A lysine projects from a helix of the target, a DUF4174 domain-containing protein from Bacteroidota, and forms both a hydrogen bond and a salt bridge with the starting nanobody. All structures here are computed models, so every effect on binding is a prediction rather than a measurement.

Target sequence: MKKIALILLTALSISANAQTKQSNMKEQKNYTIMLLMNATAKWLSLNRAERSAFFEKEVIPIFSKVGENTKINLYDSEYFHSSVSDFMIINTTHLDEYELIIELLRDTKIYGAPYFDIKDIIIGQENLFESFNEKFKSFN

Starting nanobody: QLQLVESGGGLVQAGGSMRLSCAASGSISGYSIGWHRQAPGKQRELVAAILDDSTYYDDSVKGRFTISRDNTKNTVYLQMNSLKVEDTAVYYCARTRKGEGEAAYWGQGTQVTVSS

Co-folded model of the target and the binder:
Amino acid sequence: MKKIALILLTALSISANAQTKQSNMKEQKNYTIMLLMNATAKWLSLNRAERSAFFEKEVIPIFSKVGENTKINLYDSEYFHSSVSDFMIINTTHLDEYELIIELLRDTKIYGAPYFDIKDIIIGQENLFESFNEKFKSFN
Amino acid sequence: QLQLVESGGGLVQAGGSMRLSCAASGSISGYSIGWHRQAPGKQRELVAAILDDSTYYDDSVKGRFTISRDNTKNTVYLQMNSLKVEDTAVYYCARTRKGEGEAAYWGQGTQVTVSS
């Protein structure tokens, strides 16, 4: 029964495209971080109310510590990938806010039980090639 | 707009029982409905929650409190047994948020006072 996890992730995905366009403003680098995760047996042994309670008590307060410079979206991927059950997309102009999120998450059962194995972390910048083209225009 | 209305609070002696009710004005299917409490000088804490057939209980109330729902009345109940003085608090019914951008809906609260 995975509709609840999908519903939670869908509700979190608001405005990803709008954030991407905002992040292309001059003088600020916008970073996109993908945190790829796989649920452990300990996580899967929780019922849906327990998972929801954990998210509300331990995760939401951490996400609330970052401001308007950082947006976080969670995605359920267990139906679509054999070894990544969930992933998080963090869009930020402030890498120290990303670092804070990770520091605080490491103190929770996400890392400590663990509830999730971190499979990979991918960081990138949107359209860096176009940014370099604009710099070339300013040289000529 | 979802409205949640609590009822059933009051004064009860230690060792006694009380049932709280949370009537929702709209569908709560697919959402976690939780009972929270806030004692004087303390932070609000989640006590019990129900999501469809799944339940969660805080360790401080496990075995004494039972959360349940009546789908025909769109109502969630908290049966509180073996009450202790430390259970004294304002109890709030809430539909908990599912994610960062979703607003939580809260009732007005009902006072539970456990006297020794």

Numbering is sequential along each chain, not by an antibody scheme. The lysine, target Lys57, hydrogen-bonds to binder Tyr56 and pairs with binder Asp58, both in CDR2. From the same loop, Leu51, Asp52, Ser54 and Thr55 gather around target Asn47, Arg48 and Ala49, while framework Leu46 rests against target Ala53 and Lys57. Each variant carries swaps in the template, the best nanobody so far, and is compared with it.

## Variant 1: S32L, S54Q

S32L in CDR1 with S54Q in CDR2 is predicted to weaken binding greatly. Binder Ser32 only grazes target Ser52, whereas Ser54 fits against target Asn47, Arg48 and Ala49. Larger side chains may crowd the start of the helix, but the variant has no reliable pose to confirm this.

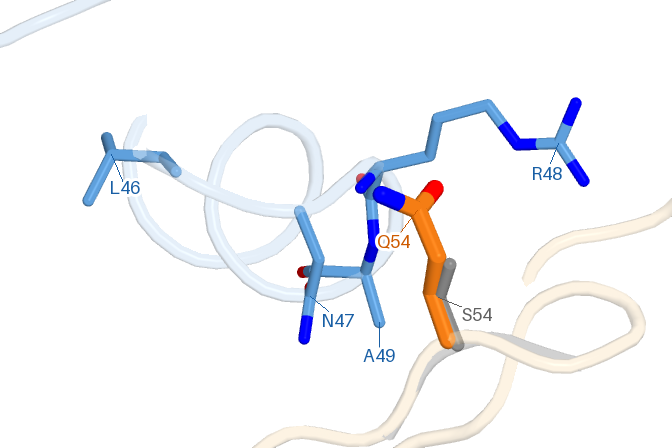
S54Q overlaid on the template's pose, with the old side chain gray, the new one orange, and target Leu46, Asn47, Arg48 and Ala49 blue. Each close-up shows one of several predicted models, with close polar atoms joined by dashes; the text goes by what most predictions agree on, which may be fewer bonds.

## Variant 2: I33Y, D52G

Pairing I33Y with D52G is predicted to be severely damaging. Binder Ile33 in CDR1 has no stable target contact, but Asp52 forms a salt bridge with target Arg48. Glycine removes that charge, and tyrosine might disturb the nanobody's own packing. The binder can no longer be placed with confidence.

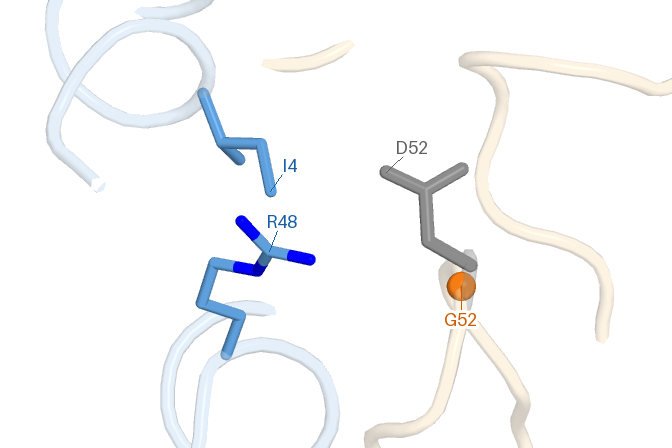
D52G overlaid on the template's pose, with target Ile4 and Arg48.

## Variant 3: K98Y, E102R

The CDR3 swaps K98Y and E102R are predicted to be tolerated, leaving binding about the same. Neither original residue holds the target steadily, nor does Arg102. In a shifted pose, Tyr98 lies against target Leu8, Ser52 and Phe55, and binder Ser32 hydrogen-bonds to target Ser52. The contacts do not explain the lack of gain, and the template stays.

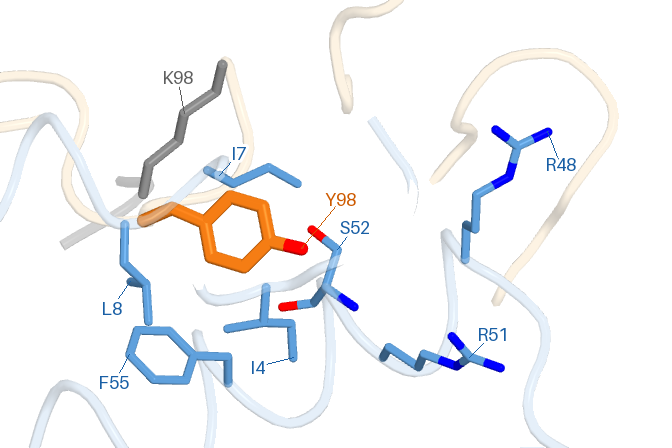
K98Y among target Leu8, Arg51, Ser52 and Phe55.

## Variant 4: S32R, D52R

Two arginines, S32R and D52R, are predicted to weaken binding sharply. Binder position 52 now presents a positive charge where aspartate paired with target Arg48, and position 32 adds bulk near target Ser52. Repulsion is a plausible cause, though the pose is too uncertain to tell.

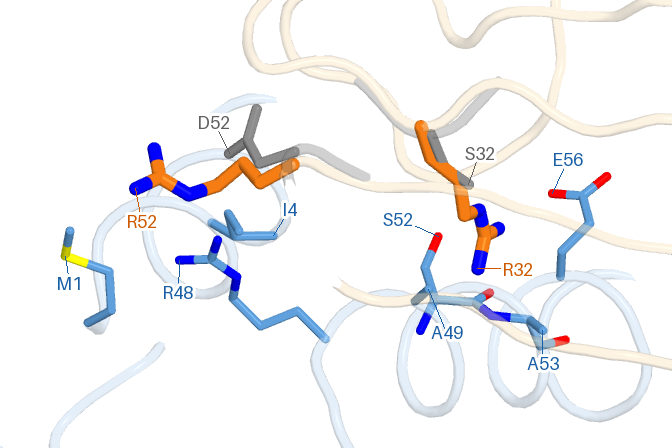
S32R and D52R overlaid on the template's pose, with target Arg48, Ser52 and Glu56.

## Variant 5: L51N, T55S

L51N with T55S is predicted to be highly damaging. Binder Leu51 covers target Arg48 and Ala49, and Thr55 bonds through its backbone to target Asn47. Serine could keep a backbone bond, so losing leucine's nonpolar surface seems the likelier problem. No dependable complex emerges.

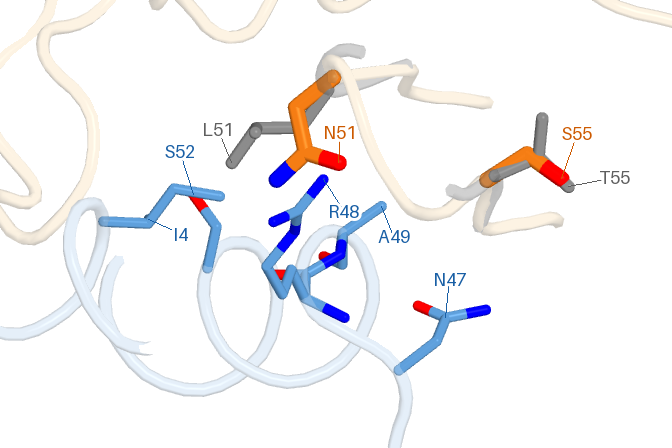
L51N and T55S overlaid on the template's pose, with target Asn47, Arg48 and Ala49.

## Variant 6: D58Q, G99W

Together, D58Q and G99W are predicted to weaken binding greatly. Neutral glutamine cannot reproduce Asp58's salt bridge to target Lys57. Binder Gly99 has no lasting contact, but tryptophan could restrict the shape of CDR3. Either swap might account for the unresolved pose.

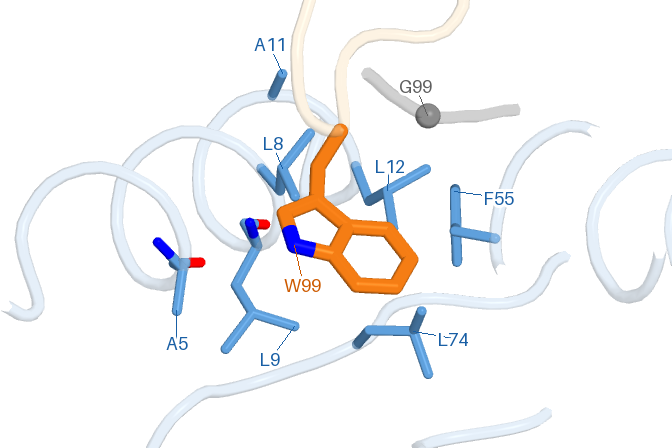
G99W overlaid on the template's pose, with target Leu8, Leu12, Phe55 and Leu74.

## Variant 7: L51P, S54N

The combination of L51P and S54N is predicted to be very damaging. Both original residues sit against target Arg48 and Ala49, and their replacements yield no trustworthy pose. Proline lacks a backbone NH and may distort the entry to CDR2, while asparagine needs more room than serine.

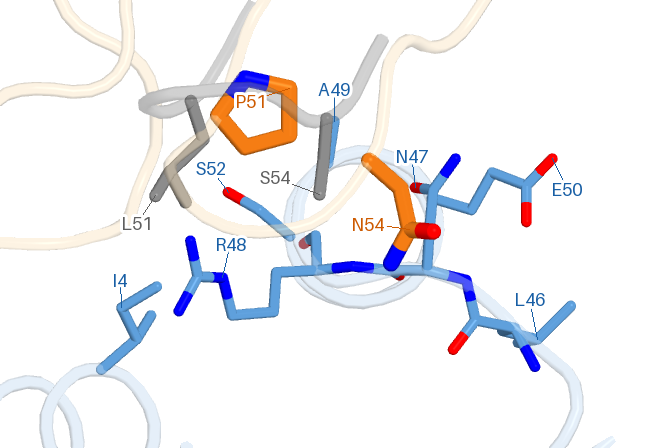
S54N and L51P overlaid on the template's pose, with target Asn47, Arg48, Ala49 and Glu50.

## Variant 8: K98Y, G101L

K98Y, this time with G101L, is predicted to strengthen binding. The pose shifts, and two CDR3 positions without steady contacts gain partners: Tyr98 meets target Trp43, Arg51 and Ser52, and Leu101 meets target Phe63. Covering that aromatic ring with leucine probably helps, although variant 3 also differs at binder position 102 and so does not isolate the effect. This variant becomes the template.

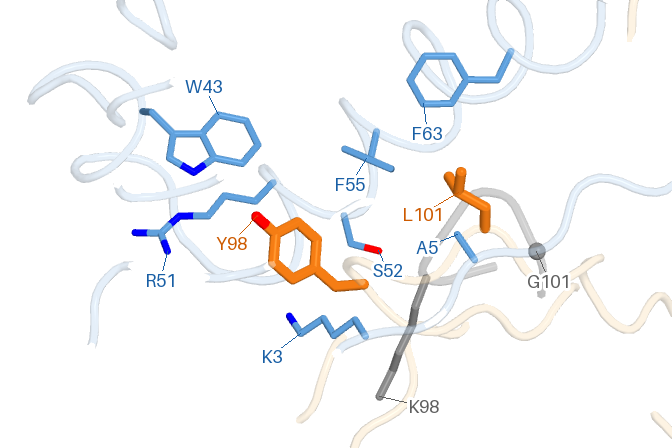
G101L and K98Y, with the old binder overlaid on the new pose, near target Trp43, Arg51, Ser52 and Phe63.

## Variant 9: Y56I, L101D

Y56I with L101D is predicted to be severely damaging. Binder Tyr56 lies across target Ala49, Glu50 and Ala53 and hydrogen-bonds to Lys57, and isoleucine has neither its ring nor its hydroxyl. Aspartate would bring a charge to the nonpolar target Phe63. Both ends of the interface may suffer, and the pose is uncertain.

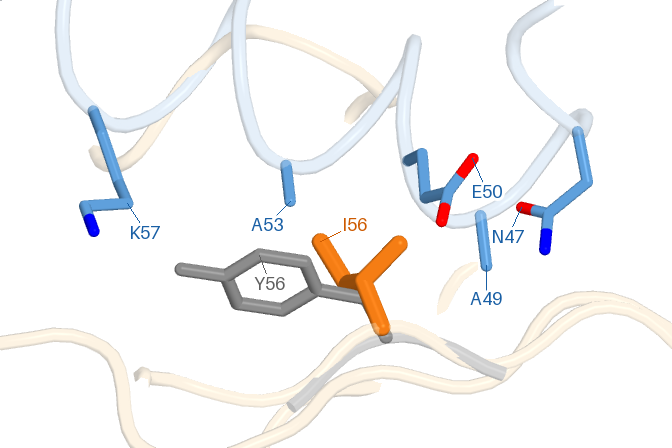
Y56I overlaid on the template's pose, with target Ala49, Glu50, Ala53 and Lys57.

## Variant 10: S54T, T55Q

The neighboring swaps S54T and T55Q are predicted to be advantageous. Where Ser54 rested on target Asn47, Arg48 and Ala49, Thr54 keeps the Asn47 contact and hydrogen-bonds to the Ala49 backbone. A short hydroxyl side chain suits the exposed backbone at a helix's start. Binder Gln55 preserves the backbone bond to target Asn47. Neither swap can be credited alone, and both enter the template.

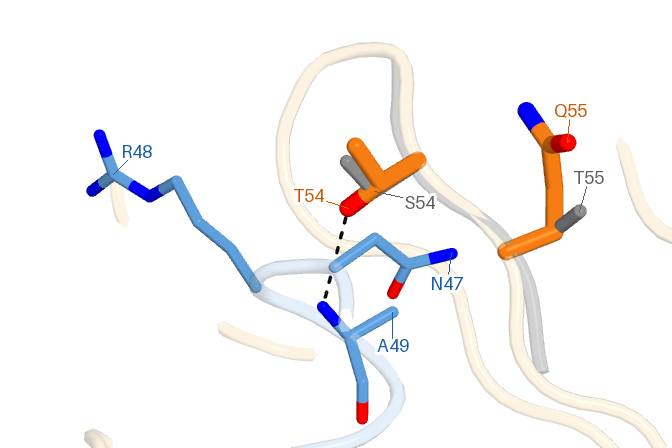
S54T and T55Q beside target Asn47, Arg48 and Ala49.

## Variant 11: S32N, Y56S

S32N plus Y56S is predicted to weaken binding drastically. Binder Ser32 merely brushes target Ser52, so suspicion falls mainly on position 56, where serine is probably too short to cover target Ala53 or reach Lys57. The variant settles into no convincing pose.

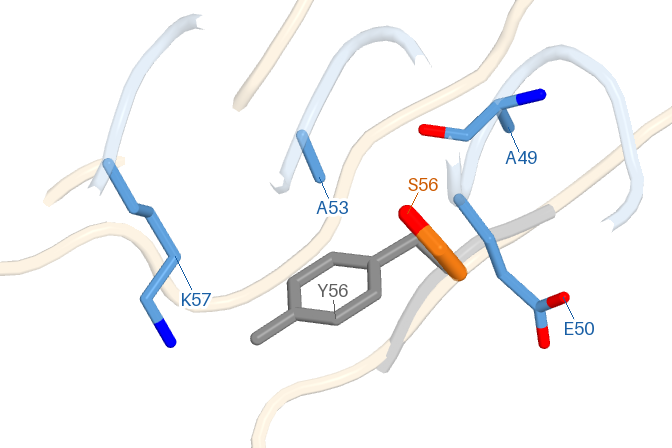
Y56S overlaid on the template's pose, with target Ala49, Glu50, Ala53 and Lys57.

## Variant 12: D58S, L101N

Introducing D58S and L101N is predicted to be highly damaging. In the current template, Leu101 nestles among target Phe55, Phe63 and Ile72, a hydrophobic patch ill suited to an amide. Serine also gives up the salt bridge to target Lys57. Either loss could matter, and the binder's placement is unreliable.

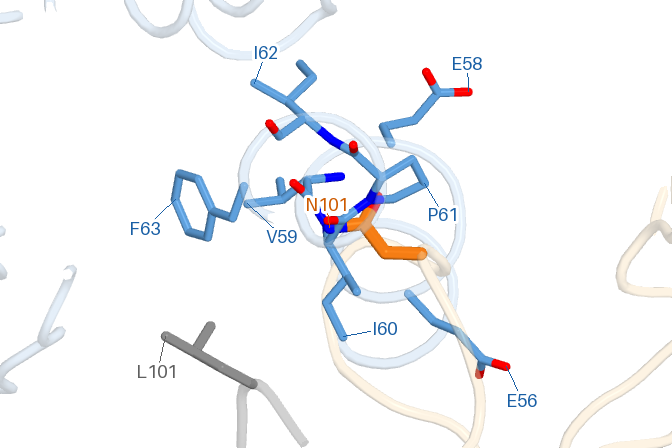
L101N overlaid on the template's pose, with target Val59, Ile60 and Phe63.

## Variant 13: Y56D, Y98R

Replacing two tyrosines through Y56D and Y98R is predicted to weaken binding greatly. Binder Tyr56 covers the helix, and Tyr98 now leans on target Trp43 and Phe55. Charged side chains probably replace this ring packing poorly, and Asp56 may repel target Glu50. No credible pose is available to check.

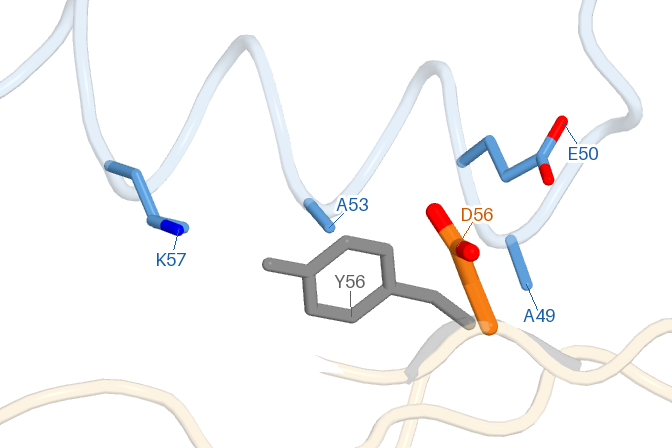
Y56D overlaid on the template's pose, with target Ala49, Glu50, Ala53 and Lys57.

## Variant 14: T54S, E102Q, A104I

As a set, T54S, E102Q and A104I are predicted to strengthen binding. Ser54 keeps threonine's contacts, while two previously unengaged CDR3 positions join the interface. Gln102 hydrogen-bonds to the backbone of target Phe63, Thr70 and Ile72 and lies along Lys71. Its amide can donate hydrogen bonds to carbonyls, which a charged glutamate cannot. Ile104 reaches target Glu56 and Ile60, presumably through its larger nonpolar surface.

Binder His36, Leu46 and Thr96 also close in on target Glu56. In exchange, Asp58 loses its salt bridge to target Lys57, Tyr98 leaves target Trp43, and Leu101 leaves target Ile72. All three swaps pass into the template and share the credit.

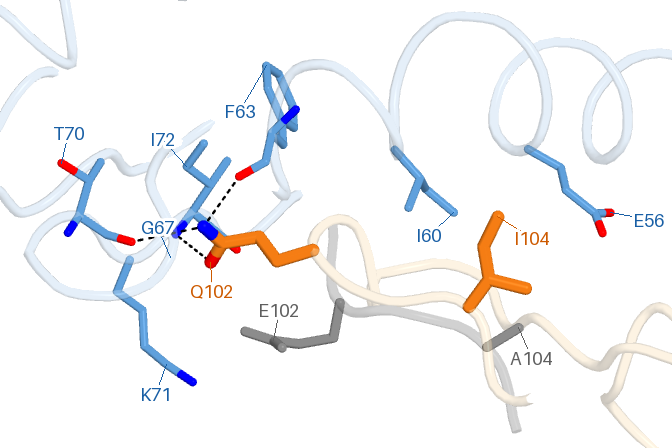
E102Q and A104I, with the old binder overlaid on the new pose, near target Glu56, Ile60, Phe63, Thr70 and Ile72.

## Variant 15: I50V, D52G, I104R

I50V, D52G and I104R are jointly predicted to be very damaging. Val50 skims target Ala49 just as isoleucine did, and Gly52 loses what is by now a faint touch on target Arg48. Arg104 gains a salt bridge to target Glu56 and still meets Ile60. However, binder His36 loses its packing against target Glu56, Thr96 leaves target Ile60, and Tyr98 loses a hydrogen bond to target Asp76. The new charge pair apparently cannot offset these losses.

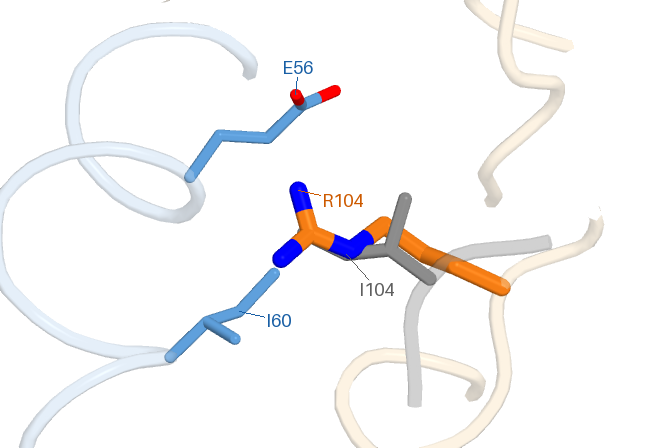
I104R, with the old binder overlaid on the new pose, beside target Glu56 and Ile60.

## Variant 16: S54D, Y56L

S54D with Y56L is predicted to weaken binding sharply. Aspartate puts a charge where Ser54 bonds to the backbone of target Ala49, and leucine cannot make tyrosine's hydrogen bond to target Lys57. The pose is again unresolved. Every replacement of binder Tyr56 so far fares badly, though always alongside another swap.

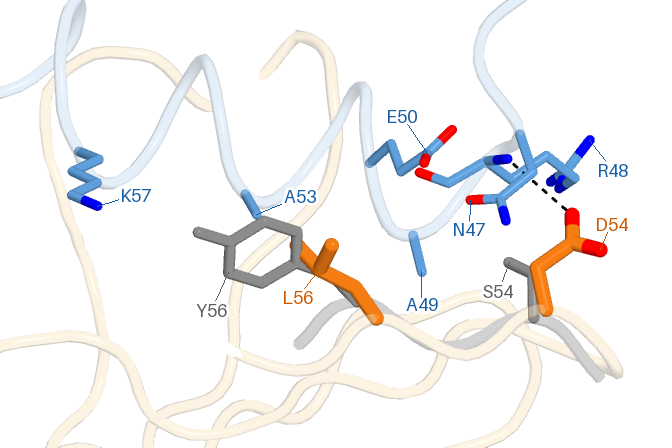
Y56L and S54D with target Asn47, Ala49, Glu50, Ala53 and Lys57.

## Variant 17: S54A, T96I, Y98F

Removing three hydroxyls through S54A, T96I and Y98F is predicted to be severely damaging. Ala54 still touches target Asn47 but loses the bond to Ala49. Ile96 contacts target Ser52 without threonine's hydrogen bond and leaves Ile60. The template's Tyr98 rests on target Leu74 and hydrogen-bonds to Asp76 and Asp86, whereas Phe98 sits against target Trp43 and Phe55. Binder Gln102 also lets go of target Phe63. The hydroxyls likely help position the loops, but their separate contributions are unknown.

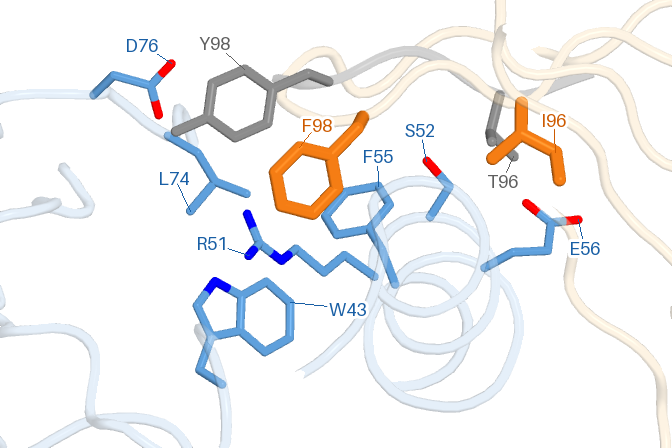
Y98F and T96I among target Trp43, Ser52, Phe55, Glu56, Leu74 and Asp76.

## Variant 18: L101I, Q102R

L101I and Q102R are predicted to weaken binding greatly. Ile101 keeps target Phe63 but loses leucine's contact with Leu74. Arg102 finds no steady partner, forfeiting glutamine's bonds to the target backbone, perhaps because it is too long for that spot. Binder Leu46, Thr96 and Tyr98 also lose their packing against target Glu56, Ile60 and Leu74, respectively.

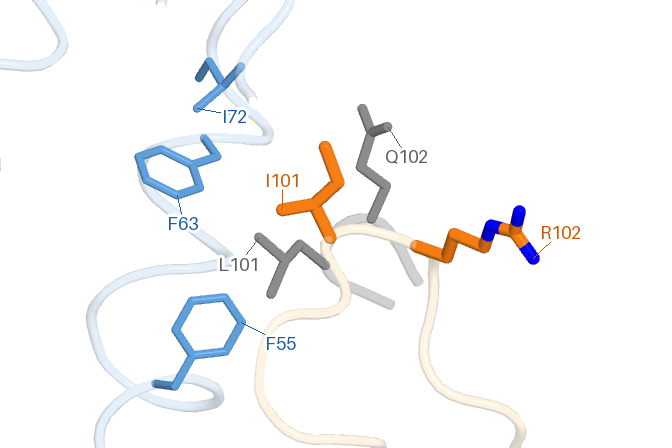
Q102R and L101I, with the old binder overlaid on the new pose, near target Phe55, Phe63 and Ile72.

## What the predictions favor

The best design is variant 14, which has a confidently modeled interface and is predicted to bind far better than the start. It carries T55Q, K98Y, G101L, E102Q and A104I, with position 54 back at serine.

Final nanobody: QLQLVESGGGLVQAGGSMRLSCAASGSISGYSIGWHRQAPGKQRELVAAILDDSQYYDDSVKGRFTISRDNTKNTVYLQMNSLKVEDTAVYYCARTRYGELQAIYWGQGTQVTVSS

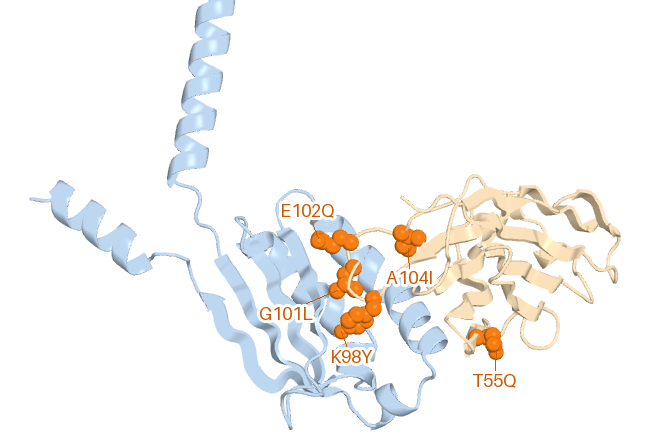
The whole final complex, with the target pale blue, the binder pale orange and side chains that differ from the start as orange spheres.

Because the swaps come in groups, preferences at single positions are inferences. In CDR2, the predictions favor a nonpolar Leu51 over target Arg48 and Ala49, serine or threonine at 54 for the target backbone, and Tyr56 spanning the helix to target Lys57. Binder position 55 works through its backbone with either threonine or glutamine. Binder Asp52 and Asp58 are safer kept: their salt bridges are absent from the final model, yet every variant replacing them fares badly.

In CDR3, the predictions favor hydroxyl groups on Thr96, for target Ser52, and on Tyr98, for target Asp76 and Asp86. They also favor hydrophobic Leu101 and Ile104 against target Phe63 and Ile60, and a neutral amide at 102 for the backbone of target Phe63, Thr70 and Ile72. Binder Ser32, His36 and Leu46 support the contact along the helix. The changes to avoid are charged or polar groups at the hydrophobic positions, extra bulk at 32 or 54, loss of the bonding hydroxyls, and arginine in place of Gln102.